The starting design was an 82-residue minibinder that lay against a bacterial hydrogenase expression/formation protein, mainly through its third helix. All structures and effects described here were computed, not measured.

Target sequence: MSHNILVLGVGNVLLADEGAGVRVVEQLQRRYVFPPQVELIDGGTMGLDLLGYLDDKTHLFIVDAIISRKPPGSVVIEKLSDPPAYFRQKISPHQIGLSELLAVASMQDCLPPDITLFGIVPLDLATGLEMSCEVSRAVEQVVLAVVKELALLGVEGSAVSC

Starting binder sequence: NFLFFLFFSSYNFIIKEFKRLKKEGDKDGLRRLYGKFEKLKSFYEFLVENFGDSEDEIIKYQLRLARAFFFRLKRNFEKAFQ

The two are predicted to dock like this:
Amino acid sequence: MSHNILVLGVGNVLLADEGAGVRVVEQLQRRYVFPPQVELIDGGTMGLDLLGYLDDKTHLFIVDAIISRKPPGSVVIEKLSDPPAYFRQKISPHQIGLSELLAVASMQDCLPPDITLFGIVPLDLATGLEMSCEVSRAVEQVVLAVVKELALLGVEGSAVSC
Amino acid sequence: NFLFFLFFSSYNFIIKEFKRLKKEGDKDGLRRLYGKFEKLKSFYEFLVENFGDSEDEIIKYQLRLARAFFFRLKRNFEKAFQ
């Protein structure tokens, strides 16, 4: 069985913890070399322009700062049964764009069948490049979680020696 | 706007034919289809030049969607010809 996995980090790195999803992808890109079946994408706030990256993927890992009643810095990992609907009620502009992307991808029959959210609950959304300590720890936790989930799919990454 | 409808109709034809020709392994068919994609590229550029500064929210959305569809095709063709 052949897997093609897209790891998509979204968010605005100029708004502190809102960029947490992009920061996870940056860390993965810096720290690991993955086989070609894994595509790591800094999606930023691109929205619909990401549509072509979804083609021919068996798995989509969405890494994003999420709204939740859990404490800031919490990590939520879950399979999404109705991905466009999940993001439809979000407030952030990039999450609205993600909802549009997933809805259009569904209508275009290019939405990957297996979609997992790696969500981080933010603390600080003010203008700035620096993430809060809570979210910085959560980013590290999610980096390791993504590597573990890829390994469970039989896709091992090799750590880059410093 | 009728021009966007025409763009989306052309896109729909090209993406459906791309998927069919790829599934069939028809490399020569894909090369011929690429010519239609290049015409779609010119059409997209025309839409951007003529509507890119529009303040109309519907036209703004249609341009975002046209861009997404154009880049989806572009990426698909690039991967097929690697």

Along that helix, Leu65, Ala68 and Phe69 covered a nonpolar patch formed by target Leu48, Leu51 and Val104. Around them, binder Arg64, Arg67, Arg72 and Arg75 formed salt bridges with target Glu100, Asp49, Asp55 and Glu39, respectively. From the first helix, Tyr11 and Lys19 hydrogen-bonded to target Gln108, and Lys22 paired with target Asp56. Each step altered the best design so far, called the parent sequence.

The first step swapped binder Lys22 to Tyr, Arg64 to His and Arg72 to Val, and was predicted to make binding far worse. No reliable bound arrangement emerged. All three original residues had paired with target carboxylates, so lost charge pairing was a plausible cause, though no single swap could be blamed.

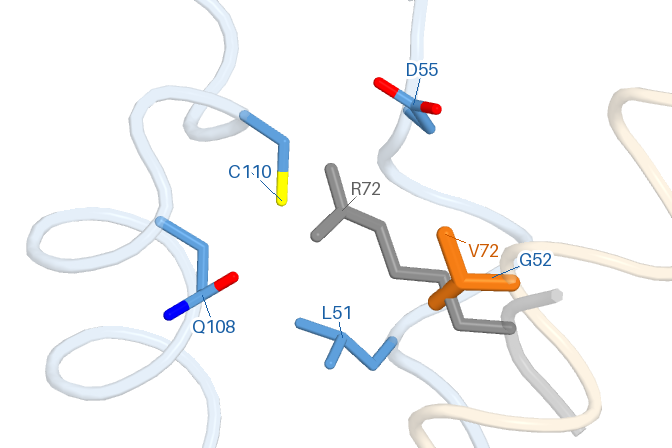
Arg72 to Val, with the old side chain gray, the new one orange, and target Leu51, Gly52, Asp55, Gln108 and Cys110 blue. The close-ups each come from a single predicted structure, whose polar contacts are dashed; only those that persist from model to model count as bonds in the text.

With Phe71 to Leu, in the third helix, the modeled association improved. Phenylalanine had made no consistent contact, whereas leucine rested against target Asp49, perhaps because its smaller, branched side chain fitted there more easily. This variant became the parent sequence.

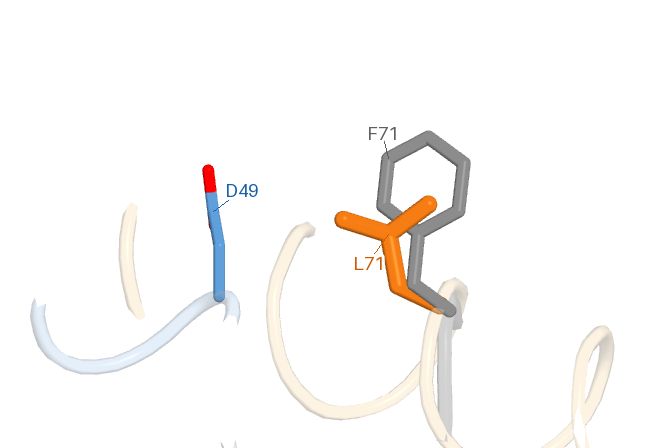
Phe71 to Leu beside target Asp49.

The Ala68 to Phe variant was expected to bind far less avidly than the parent sequence. Alanine had sat against target Leu48, and the variant could not be placed with confidence. The middle of the interface probably lacked room for an aromatic ring.

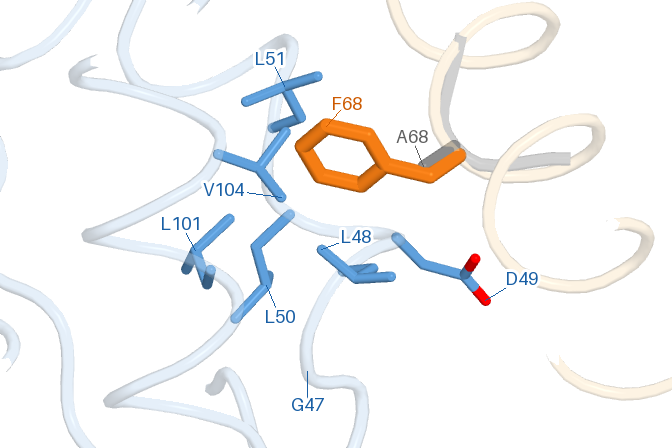
Ala68 to Phe, laid onto the parent's pose, among target residues including Leu48, Leu51 and Val104.

Modeling suggested that, upon swapping Tyr11 to Arg, Arg64 to Glu and Leu65 to Val, the binder lost much of its affinity. The old residues had met target Gln108, Glu100 and Val104, respectively; the new ones could not be reliably located. Repulsion between binder Glu64 and target Glu100 was one possible contributor.

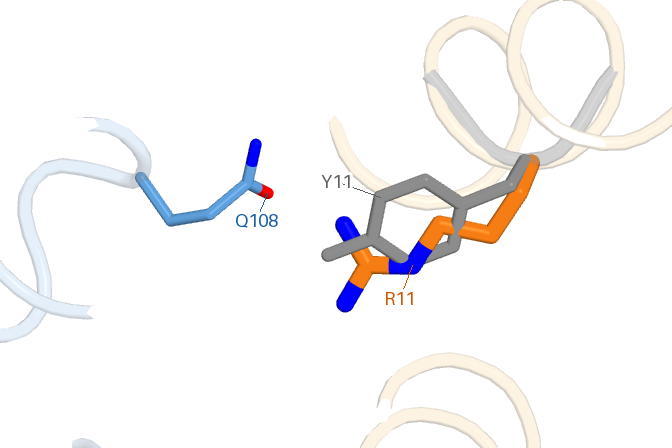
Tyr11 to Arg, laid onto the parent's pose, near target Gln108.

Carrying Lys39 to Ala, Tyr61 to Phe and Leu71 to Asn, the binder was predicted to attach less firmly. Position 39, in the second helix, made no lasting contact, and either ring at position 61, in the third, only grazed the target. The clearest change was that Asn71 scarcely reached target Asp49, where leucine had packed.

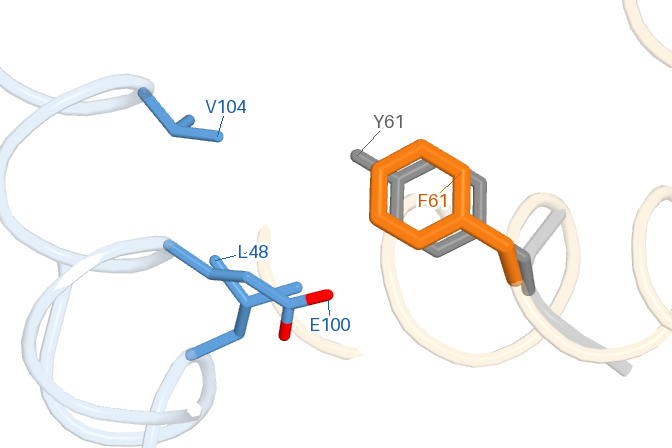
Tyr61 to Phe with target Leu48, Glu100 and Val104.

Swapping Lys60 to Gln made little difference to predicted binding. Although on the third helix, neither residue engaged the target steadily, so this charge appeared dispensable. The parent sequence was kept.

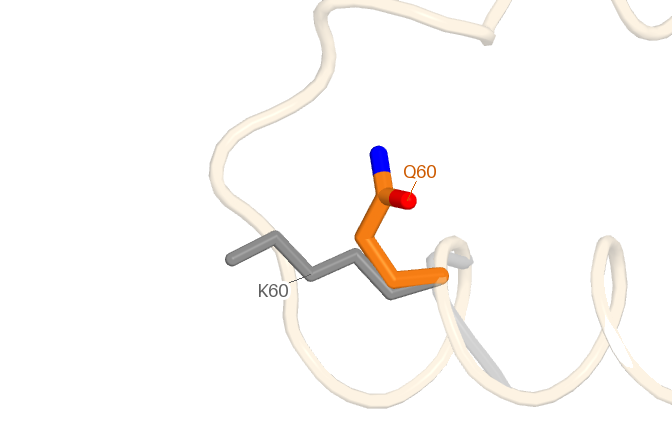
Lys60 to Gln, with no target residue close enough to draw.

With Tyr61 to Ile, Arg64 to Lys and Leu65 to Tyr, the computed association seemed to hold. Ile61 gave up tyrosine's glancing contacts, while Lys64 preserved the salt bridge to target Glu100. Tyr65 still covered target Val104, reached Leu48 and Glu100, and hydrogen-bonded to the latter. The added contacts brought no net gain in this combination, and the swaps were not retained.

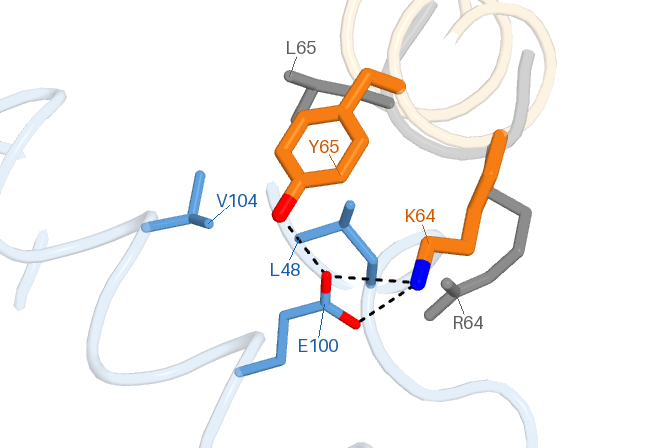
Leu65 to Tyr and Arg64 to Lys with target Leu48, Glu100 and Val104.

The variant combining Arg32 to Glu, Phe43 to Met and Tyr61 to Phe was expected to bind more avidly than the parent sequence. Phe61 now leaned on target Glu100, which tyrosine had only brushed. Positions 32 and 43, in the second helix, had no stable target contact before or after, but could have acted indirectly. The credit could not be divided, and all three swaps were carried forward.

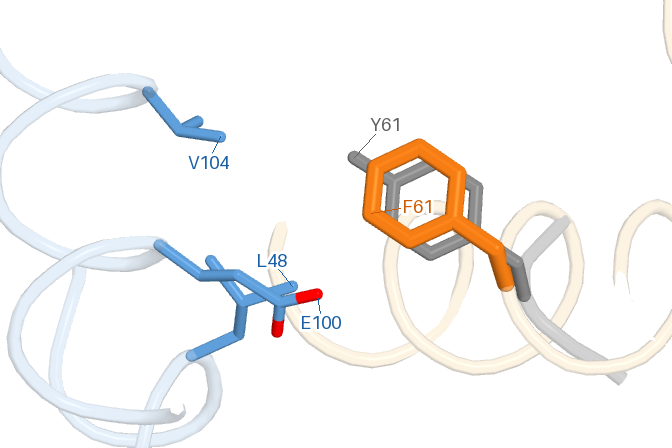
Tyr61 to Phe near target Leu48, Glu100 and Val104.

Modeling suggested that, upon swapping Arg67 to Gln, the binder lost affinity. Both side chains lay against target Asp49, but neutral glutamine offered a hydrogen bond in place of a salt bridge. The positive charge therefore seemed to matter here.

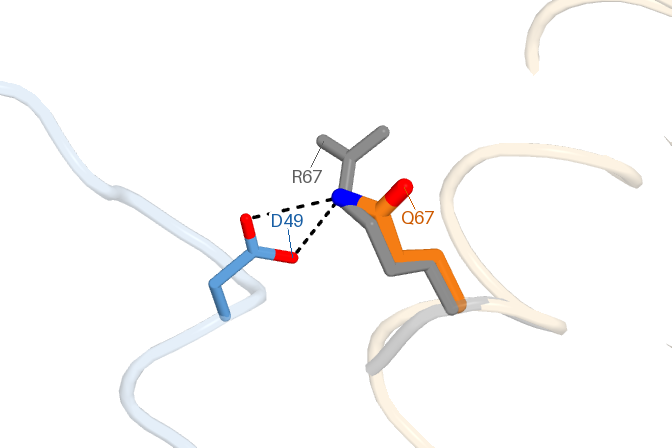
Arg67 to Gln beside target Asp49.

Carrying Arg72 to Asn, the binder was predicted to attach far less firmly, and its position became uncertain. Arginine had stretched across target Leu51, Gly52 and Cys110 while pairing with Asp55 and hydrogen-bonding to Gln108. Short, uncharged asparagine presumably could not serve all these partners.

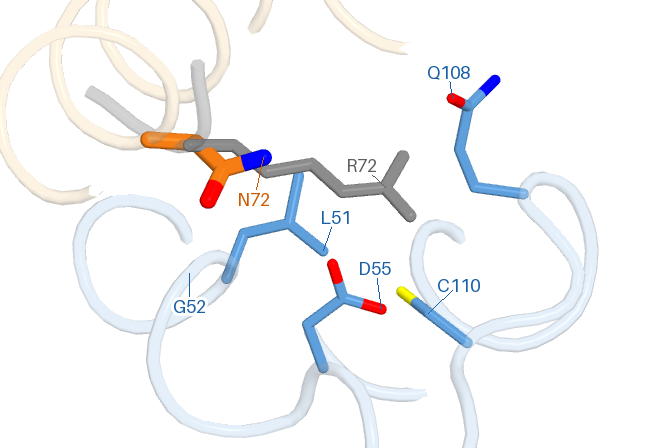
Arg72 to Asn with target Leu51, Gly52, Asp55, Gln108 and Cys110.

Swapping Arg75 to Met left predicted binding about the same. Methionine stayed against target Gly52 and Tyr53 but lost the salt bridge to Glu39 and the hydrogen bond to the Gly52 backbone. Removing a positive charge near target Lys57 may have offset those losses. The parent sequence kept Arg75.

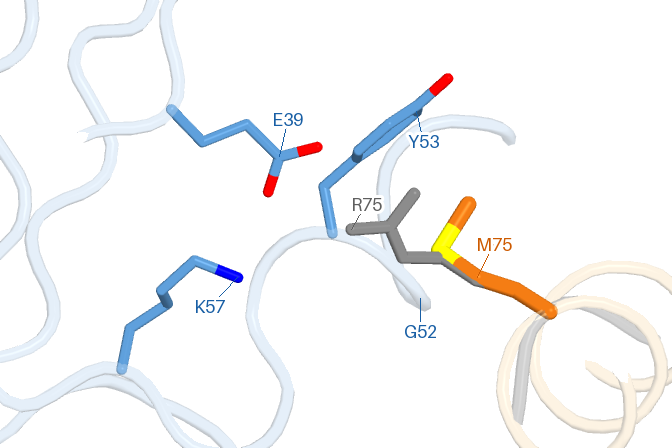
Arg75 to Met with target Glu39, Gly52, Tyr53 and Lys57.

With Phe61 to Trp, Phe69 to Asn and Leu71 to Ile, the modeled association deteriorated sharply. Trp61 only skimmed target Glu100, while Ile71 still met Asp49. Asn69 hydrogen-bonded to target Gln108 but gave up the ring's packing against Leu51, Val104 and Gln108. Uncovering the nonpolar patch was a likely cause, although that swap was not tested alone.

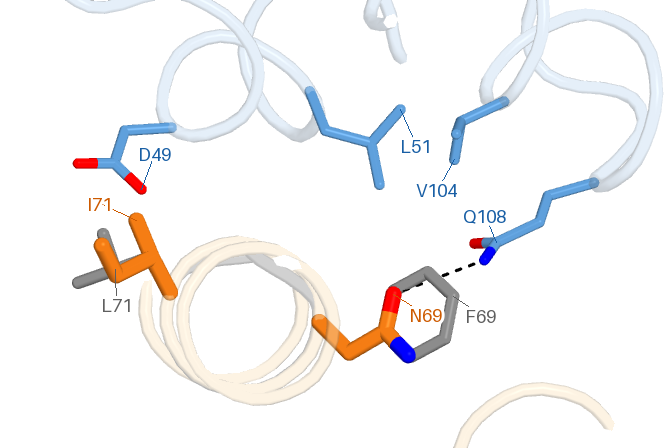
Phe69 to Asn and Leu71 to Ile with target Asp49, Leu51, Val104 and Gln108.

The variant with Ala68 to Pro, Arg72 to Lys and Arg75 to Ser was expected to bind far less avidly, and gave no dependable complex. Proline may have distorted the helix where alanine now nestled against target Leu48 and Leu51. Lysine kept the charge at position 72 without arginine's broad hydrogen-bonding group, and serine offered little to cover target Gly52 and Tyr53. Any of these could have contributed.

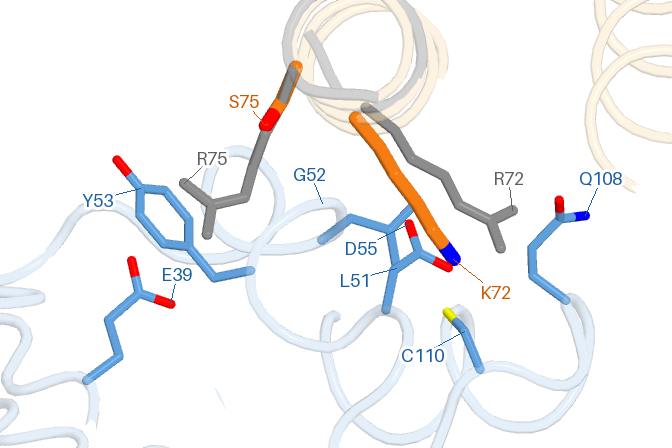
Arg72 to Lys and Arg75 to Ser, laid onto the parent's pose, with target residues including Glu39, Tyr53, Asp55 and Gln108.

Modeling suggested that, upon swapping Arg64 to Lys, Ala68 to Phe and Leu71 to Lys, the binder lost a great deal of affinity. No convincing arrangement replaced the old contacts with target Glu100, Leu48, Leu51 and Asp49. Because Phe68 alone had been very damaging earlier, crowding there was the simplest explanation.

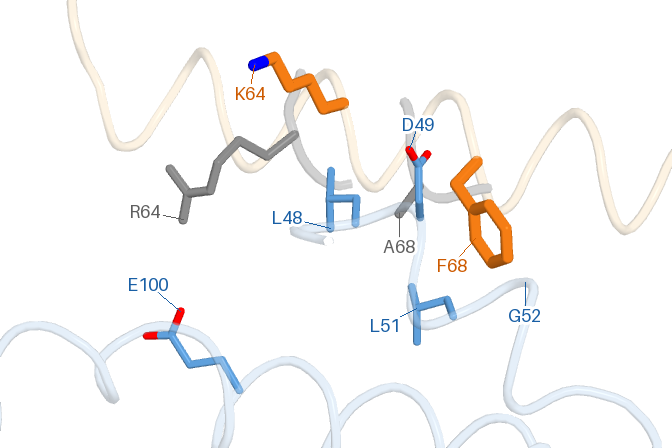
Ala68 to Phe and Arg64 to Lys with target Leu48, Asp49, Leu51, Gly52 and Glu100.

Carrying Leu71 to Asn alone, the binder was predicted to attach less firmly. Polar asparagine again made only marginal contact with target Asp49. This supported the value of leucine's packing and suggested that the same swap had contributed to the loss in the fifth step.

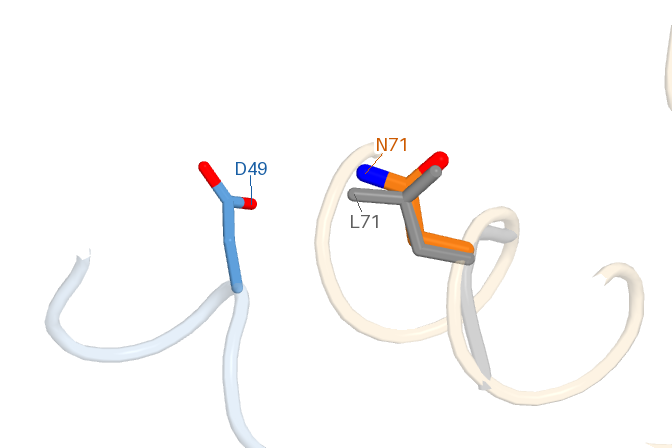
Leu71 to Asn beside target Asp49.

Swapping Lys39 to Asp made no appreciable difference to computed binding. Neither side chain held a contact with the target, which probably explained why reversing the charge was tolerated. The swap was not adopted.

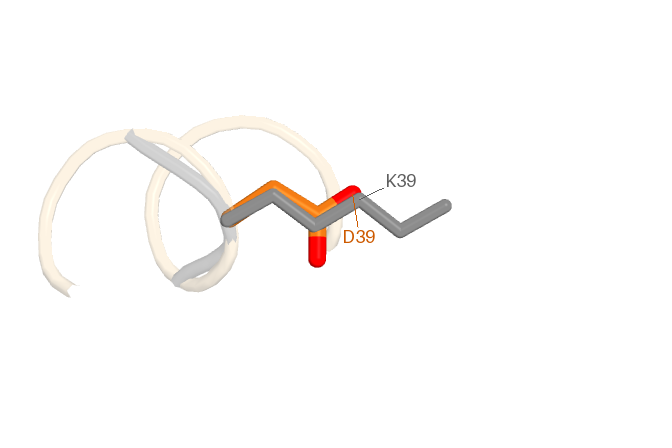
Lys39 to Asp, with no target residue near enough to show.

The best design thus carried Arg32 to Glu, Phe43 to Met, Tyr61 to Phe and Phe71 to Leu. Its interface was modeled with confidence, and it was predicted to bind far better than the starting design.

Final binder sequence: NFLFFLFFSSYNFIIKEFKRLKKEGDKDGLRELYGKFEKLKSMYEFLVENFGDSEDEIIKFQLRLARAFFLRLKRNFEKAFQ

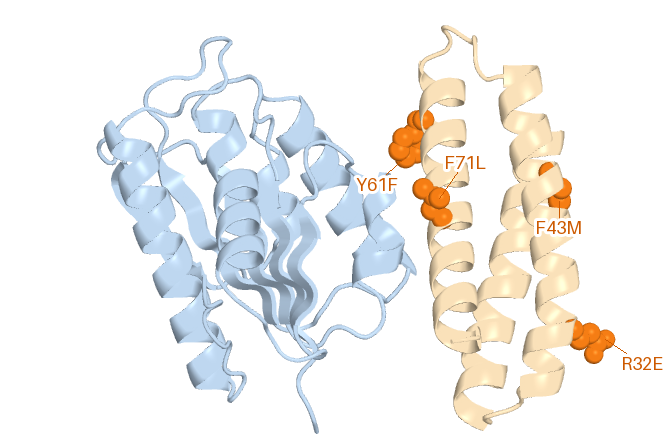
The final complex, with the target pale blue, the binder pale orange and the side chains that differ from the start as orange spheres.

For this target, the predictions favored a helix with a nonpolar center and positive charges facing the surrounding carboxylates. Single swaps supported a small alanine at binder position 68, a long arginine at 72 reaching target Asp55 and Gln108, and both arginine at 67 and leucine at 71 against target Asp49. Combined swaps suggested, less certainly, phenylalanine at 61 and 69, a positive residue at 64, and leucine or tyrosine at 65. Charge appeared optional at 60 and 75 and reversible at 39. The predictions argued against bulk at 68, neutral amides at 67, 71 or 72, and probably proline at 68 or a small polar residue at 69.